# Designing a minibinder for the cold shock-like protein CspE

The target is the cold shock-like protein CspE from Alphaproteobacteria: MPIWGEGPTSMSDTSEVNSEEGVRTSAVVKWFNPIKGYGFVQPDDETGDAFVHVSVLEAAGHRDLPDGAIVDCEISDGAKGPTVTTIFSVTEPEGGSELAEQAEPDGPLIEGVVKFFDPNKGYGFIVPDDGGPDIFISGRVVASGGLRSLEPETKVKVGTQKGDKGPLAVVVELI

The starting binder is: SNYYAEIYKKKLIKFYPEFREYFEEKGISFEEFIEDLNKMSAAQLRELYLQKKAELKAYKFEKRLQ

Computed backbone of the complex, before any changes:
């Protein structure tokens, strides 16, 4: 069982000074927290769980991972245990993906202004410039945009999907 | 739809007693949590559920390290 003495305190800094050749393997996503910027995968070869940092996902074109997804990856021994160093591909979990299909906006990004974002509750709303209904945005989507929070009245571009009570943000960028 | 809204609402409600300390640290009472959920659509509830599931898994992992 890999041992992590604390949660991640530096997401951009790695102490893997003793890494040699990584092992290419298939692993199942155990969980990933895009707000904290890390999670774990379980390799198919029954070795212990391997840590994955969001920067490795970003290098592969992903910002989040659904539970149960299959990753083709390279895992090396790090100072604090097995660590994913490279992701080559992500395959949706059995029964379809809850996250991947909702990561693509229905159309071009639209401009809006943050109404509020409450990081403790984990959501907020954006007022679109075109006068449409308020757009719901989760902390997951804010984190996937590389942001920790959104202040009221901040100008943003958002990608949306239709919701039953109005649009749902799936991507956000600062203007 | 109302059917999926109730599914995700039930999933979210179950998180509160299981992770009471987490919600109390964030200043969210059970009554406030329920009130917010009751105002949400099915799509909003699903998104919040995915959000909270990820947060609570990291919280549980970090608590074990302490």
């Amino acid at each position: 069982m890999p041992i992590w003495g604390e949660g991640p305190t530096s997401m951009s800094d790695t102490s893997e000074v003793n890494s040699e050749e990584g092992v290419r393997t298939s692993a199942v996503v155990k969980w990933f927290n895009p707000i904290k910027g890390y999670g774990f995968v379980q390799p198919d070869d029954e070795t212990g769980d391997a840590f994955v940092h969001v920067s490795v996902l970003e290098a592969a074109g992903h910002r989040d991972l659904p539970d149960g997804a299959i990753v083709d990856c390279e895992i090396s021994d790090g100072a604090k245990g097995p660590t994913v160093t490279t992701i080559f591909s992500v395959t949706e979990p059995e029964g379809g993906s809850e996250l991947a299909e909702q990561a693509e906006p229905d159309g071009p990004l639209i401009e809006g202004v943050v109404k509020f974002f409450d990081p403790n509750k984990g959501y907020g709303f954006i007022v679109p410039d075109d006068g449409g209904p308020d757009i719901f945005i989760s902390g997951r989507v804010v984190a996937s945009g590389g942001l920790r929070s959104l202040e009221p009245e901040t100008k943003v571009k958002v990608g949306t999907q239709k919701g039953d009570k109005g649009p749902l943000a799936v991507v956000v960028e600062l203007i | 739809s109302n059917y999926y809204a109730e599914i995700y609402k039930k999933k979210l409600i179950k998180f509160y007693p299981e992770f009471r300390e987490y919600f109390e640290e964030k200043g969210i009472s059970f009554e406030e949590f329920i009130e917010d959920l009751n105002k949400m659509s099915a799509a909003q509830l699903r998104e919040l559920y995915l959000q909270k599931k990820a947060e609570l898994k990291a919280y549980k992992f970090e608590k074990r390290l302490q």

Every structure and binding outcome here is predicted rather than measured.

## Around target N33 and K121

The first variant carries A54->S, and of the two designs it is the better predicted binder. In helix 4 of the binder, A54 rests against target N33 and makes a backbone hydrogen bond with it. Serine keeps both interactions. A small hydroxyl plausibly suits a polar neighbor like asparagine, but no new contact appears to explain the gain. This variant becomes the current lead.

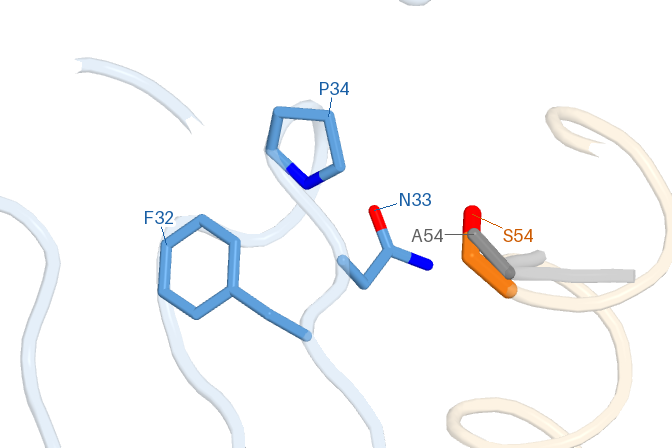
A54->S beside target F32, N33 and P34, with the old side chain in gray, the new one in orange and target residues in blue. Dashes in these pictures mark polar contacts in a single prediction; a bond that most other predictions lack is treated as absent in the text.

The variant with K26->L, E32->M and A58->D is predicted to bind worse than the current lead. Binder L26 stays against target N120 and adds a backbone hydrogen bond, but M32 gives up the glutamate's salt bridge to target K121. Binder D58 loses the alanine's contacts with target W31 and N33, while nearby S54 and E55 let go of target N33 and I35. Either the missing charge pair or an acid beside an aromatic ring could be responsible. None of these changes is kept.

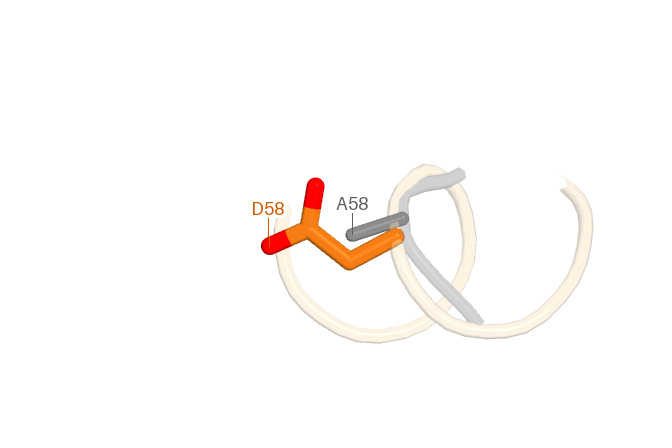
A58->D, with the old binder laid onto the new pose and no target residue near enough to draw.

With D36->I, K39->E and M40->W, the binder's predicted hold loosens sharply. In the current lead, D36 in helix 3 forms a salt bridge with target K121 and a hydrogen bond with target Y123. Binder M40, in the following loop, leans on that same tyrosine, while K39 only grazes target K165. The variant cannot be placed reliably, so its contacts are unknown. Isoleucine can make neither of the aspartate's polar interactions, though the charge reversal or the bulky tryptophan may also matter.

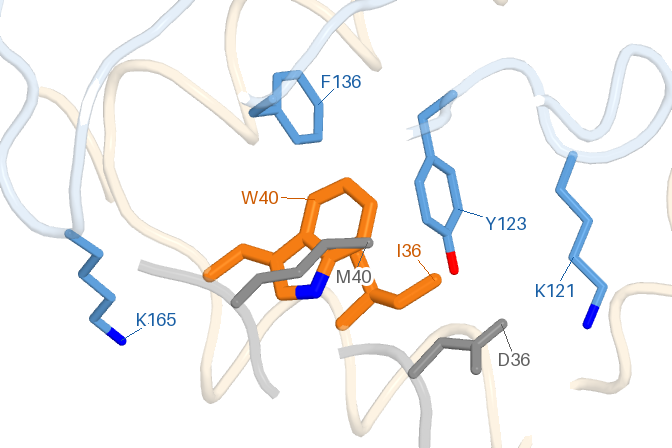
M40->W and D36->I with target K121, Y123, F136 and K165.

## Helix 4 and the surface around target F136

As far as predicted binding goes, Q44->L, E47->A and K52->E together are highly detrimental. Again, no dependable complex emerges. In the current lead, binder Q44 touches target F136, and K52 hydrogen-bonds to the backbone of target N120 and K121. Binder E47 lies against target F136, S138 and L168, hydrogen-bonding to S138 and pairing with R140. Alanine cannot supply those polar bonds, and glutamate at 52 cannot donate to backbone carbonyls as lysine can. Either loss could be costly.

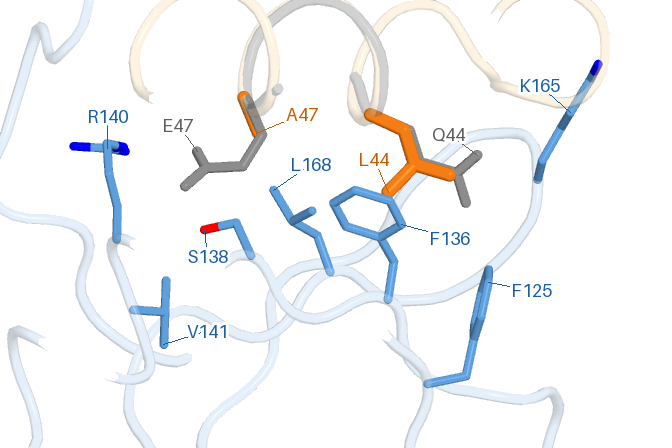
E47->A and Q44->L laid onto the earlier design's pose, among target F136, S138, R140 and L168.

Between the current lead and a variant with K26->R and Q44->A, the predictions prefer the variant. Binder R26, in helix 2, touches target N120 as lysine did, and A44 still meets target F136. Binder S54 now hydrogen-bonds to target N33 through its side chain instead of its backbone, while a few contacts elsewhere fade. Alanine's helix-forming tendency might help, but the contacts give no clear explanation. Both changes carry forward.

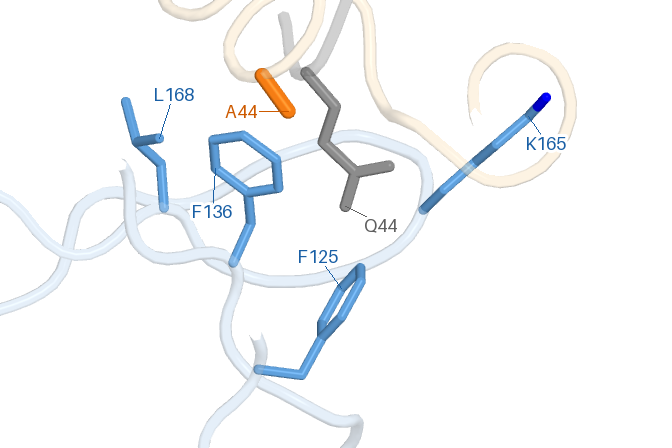
Q44->A with target F125, F136, K165 and L168.

The D36->P, R46->Y variant is expected to bind far worse, and the way it would sit on the target is uncertain. Proline removes binder D36's bonds to target K121 and Y123 and may distort helix 3. Tyrosine replaces binder R46, which lies against target E98 and hydrogen-bonds to its backbone. Position 36 is a recurring suspect, although it has again changed in company.

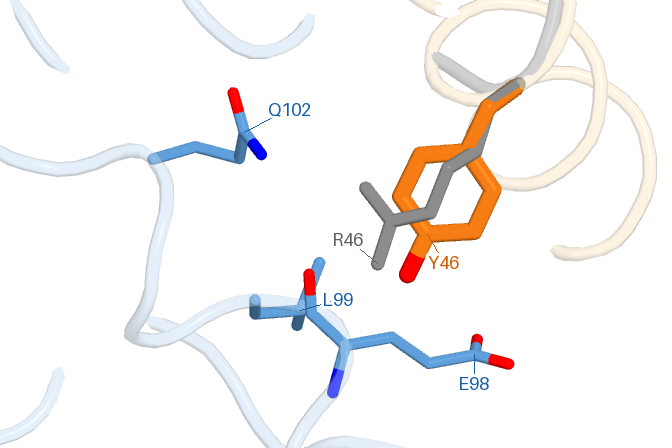
R46->Y laid onto the earlier design's pose, near target E98, L99 and Q102.

Provided P17->I, Q51->F and A58->S are present, the modelled hold tightens. Binder Q51 hydrogen-bonds to the backbone of target G122, G139 and R140. Phenylalanine gives up those bonds and lies against the same residues and target I35. Glycines leave the backbone exposed, which plausibly offers a good seat for a flat ring.

Binder S58 keeps the contact with target W31 and adds a hydrogen bond to target N33. Binder E55 also bonds to N33, while S54 loses its side-chain bond there, and binder K57 pairs with target D67. Position 17, in helix 1, stays off the target before and after. The credit belongs to the set, which becomes the current lead.

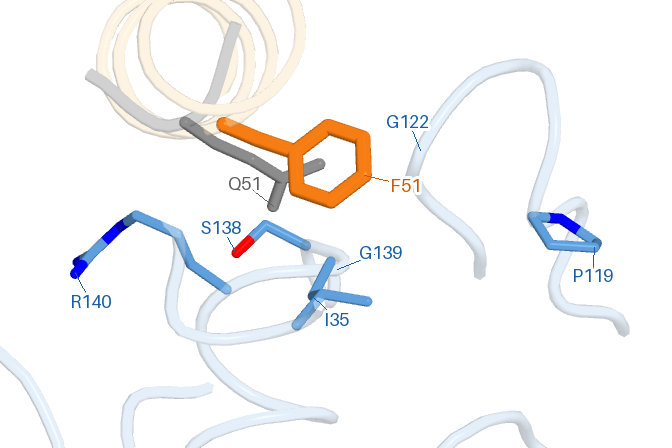
Q51->F among target I35, G122, G139 and R140.

For predicted binding, I28->V with E55->A is detrimental. Binder I28 reaches from a loop to target K121, whereas the shorter valine only brushes N120 and K121. Alanine at 55 loses the glutamate's hydrogen bond to target N33. Small gains elsewhere around target K121 and G122 apparently do not make up for shortening both side chains.

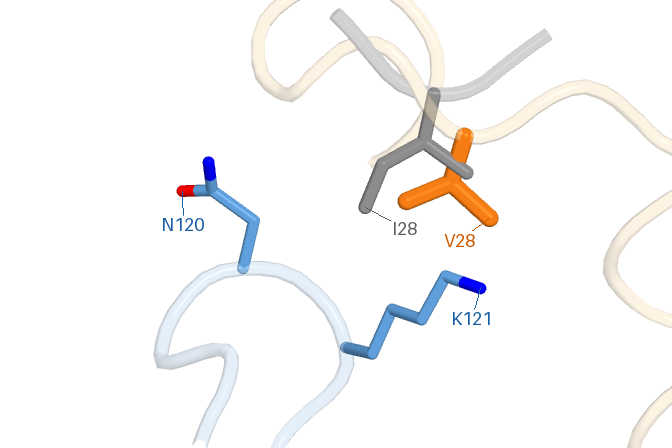
I28->V next to target N120 and K121.

Set against a variant with E47->Y, L48->E and L50->Y, the current lead is by far the better predicted binder. Binder Y47 touches target L99, S138, V141 and L168, but loses the hydrogen bond to S138 and the salt bridge to R140. Binder E48 remains at the fringe of target K121 to Y123. Binder Y50 meets target E98 and L99 and makes a backbone hydrogen bond with R140, while the salt bridge from binder K57 to target D67 disappears. My reading is that added aromatic surface is a poor substitute for the lost charge pairs.

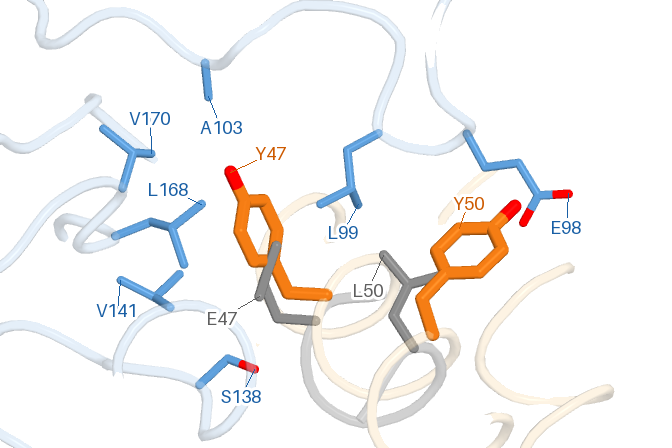
E47->Y and L50->Y with target E98, L99, S138, V141 and L168.

## The patches at target W31 and K165

The S58->Y variant is predicted to bind far worse. Tyrosine touches target K36 and Y38 as well as W31 and N33, but loses serine's hydrogen bond to N33. The salt bridges from binder K53 to target D67 and from binder E62 to target K36 also go. This is a lone change, so the blame is clear. The ring probably crowds a site suited to a small residue and displaces the surrounding charge pairs.

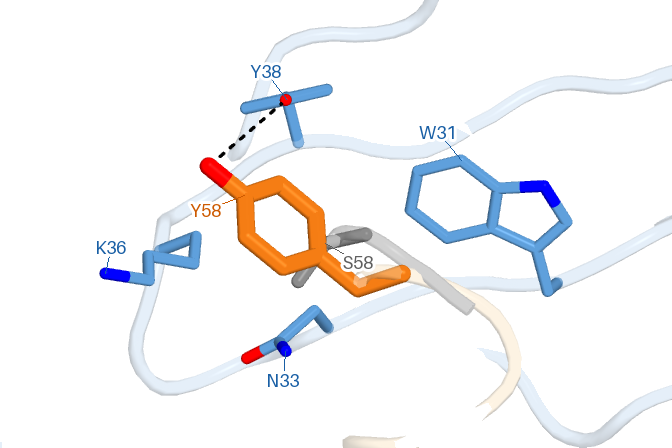
S58->Y against target W31, N33, K36 and Y38.

With A44->M in place, the binder's hold is predicted to tighten. Alanine touches only target F136, while methionine also reaches K165 and G166. In addition, binder N38 gains a backbone hydrogen bond with target K165, and binder L48 settles against target G122. A flexible, nonpolar side chain seems to bridge the aromatic ring and the neighboring loop. Glutamine is similarly long but met only F136, so length alone is unlikely to explain it. This is the new current lead.

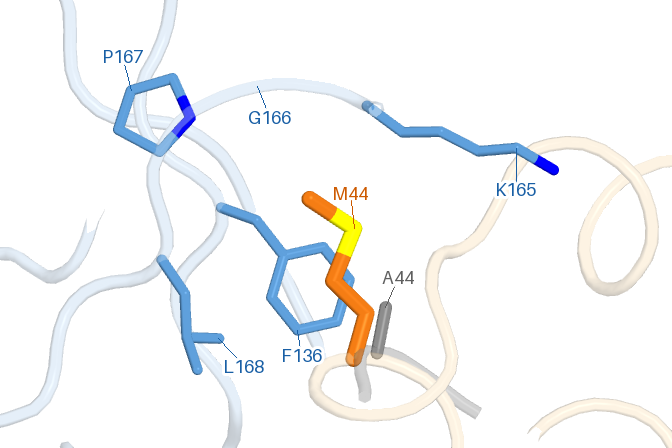
A44->M with target F136, K165, G166, P167 and L168.

## Helix 3 and the far end of helix 4

In terms of predicted binding, I34->V is neutral. This helix 3 position makes no lasting contact with the target as either residue, so trimming a methyl group has little to disturb at the interface. The current lead keeps isoleucine.

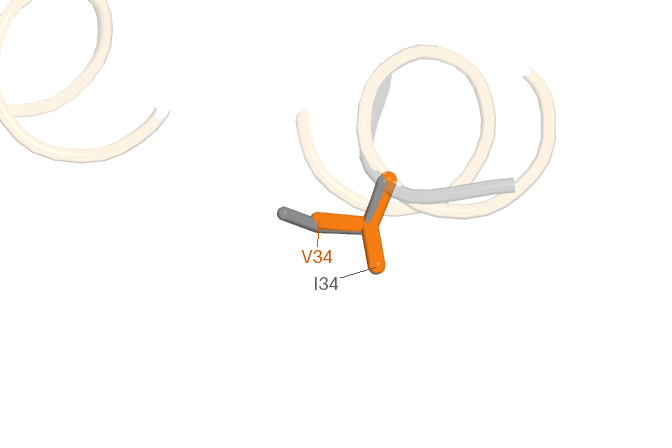
I34->V, with no target residue close enough to draw.

Of the current lead and the F33->H, K57->R variant, neither is the clearly better predicted binder. Binder position 33 stays clear of the target in both. Binder R57 does what lysine does, lying against target W31 and pairing with target D67, so either long, positive side chain appears to serve. Neither change is adopted.

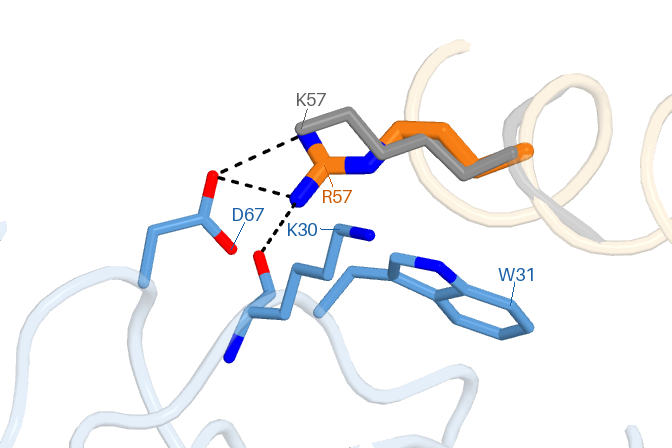
K57->R with target K30, W31 and D67.

The variant with L50->W and E62->P is expected to bind much worse, and it sits differently on the target. Binder L50 touches target E98 and R140, but tryptophan finds no stable partner. Proline at 62 loses the glutamate's salt bridge to target K36 and hydrogen bond to target Y38. An oversized ring, a disrupted helix end or the lost polar bonds could each contribute.

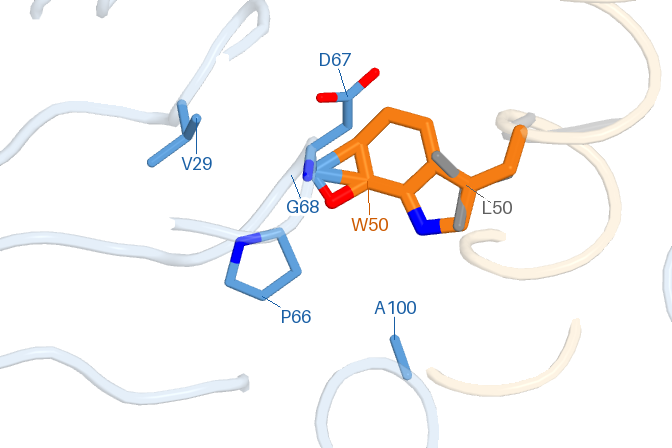
L50->W, with the old binder laid onto the new pose, near target V29, P66, D67, G68 and A100.

## Between target K121 and R140

Once E32->L, D36->L and E47->F are present, the computed hold loosens drastically. Binder E32 and D36 both pair with target K121, and binder E47 pairs with target R140. The hydrophobic replacements can form neither these salt bridges nor the hydrogen bonds to target Y123 and S138. No trustworthy binding arrangement results, which fits the idea that these acids help locate the binder.

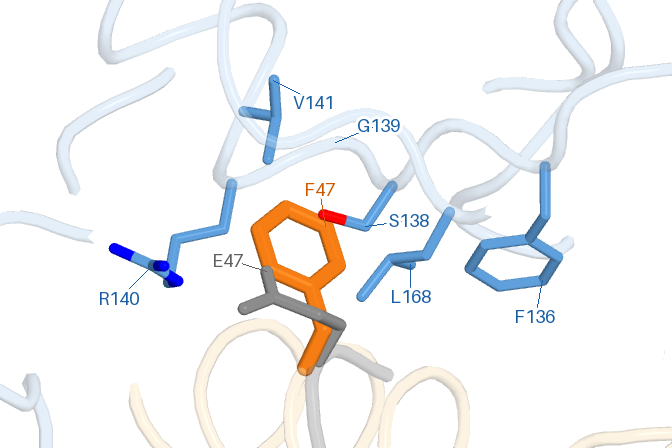
E47->F laid onto the earlier design's pose, among target F136, S138, R140, V141 and L168.

For modelled binding, L48->K is detrimental. Binder L48 rests on target G122, and lysine trades that contact for a hydrogen bond to the backbone of target K121. Binder I28 loses K121, and the links from binder N38 to target K165 and from binder M44 to target G166 go too. The new bond apparently does not repay the disturbed fit, and a positive charge near K121 may add to the cost.

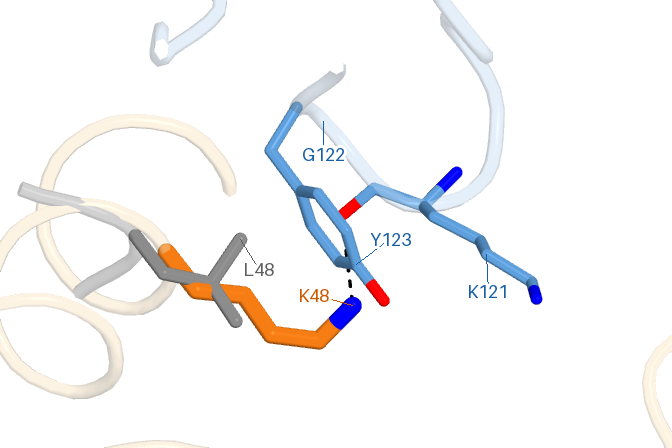
L48->K beside target K121, G122 and Y123.

Compared with the S41->H, L48->F variant, the current lead is predicted to bind far better. Histidine, in the loop before helix 4, adds target D164 to serine's contact with K165. Binder F48 meets target Y123 instead of G122. The binder moves on the target, and its N38 and M44 again lose their links to target K165 and G166. The extra bulk at either position may be pushing it out of place.

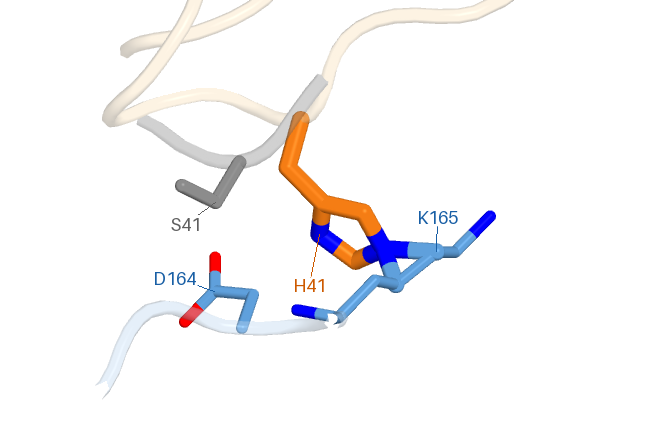
S41->H with target D164 and K165.

## What the target wants

The best design overall is the lead established by A44->M, and it is predicted to bind far better than the start, with a confidently modelled interface. Its net changes are P17->I, K26->R, Q44->M, Q51->F, A54->S and A58->S.

Its sequence is: SNYYAEIYKKKLIKFYIEFREYFEERGISFEEFIEDLNKMSAAMLRELYLFKKSELKSYKFEKRLQ

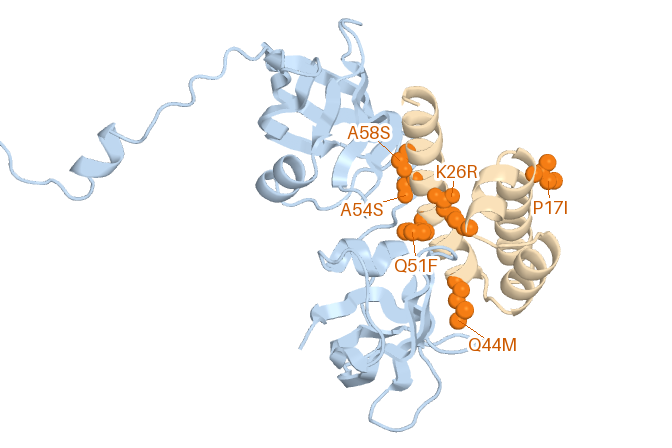
The whole final complex, with the target in pale blue, the binder in pale orange and the side chains that differ from the start as orange spheres.

The predictions favor acids at binder positions 32 and 36 facing target K121, at 47 facing target S138 and R140, and at 62 facing target K36 and Y38. The case is strongest for D36 and E47, since every variant replacing either fares far worse, although neither was changed alone. Binder position 57 takes lysine or arginine against target W31 and D67.

Among the nonpolar contacts, the predictions favor methionine at binder position 44, spanning target F136, K165 and G166, and leucine at 48 against target G122. Both preferences have support from single changes. Binder F51 against target I35, G122 and G139 is also favored, as is keeping I28 and L50, though that evidence comes from combined changes. Binder F61 covers target W31, Y38 and F40 but was never varied.

Around target N33, the predictions favor small polar residues at binder positions 54 and 58, with E55 supplying another hydrogen bond. They argue against tyrosine at 58 and lysine at 48 and, less directly, against large rings at 47, 48 and 50 or prolines at 36 and 62. Touching more of the target is not enough when it costs the hydrogen bonds and charge pairs nearby.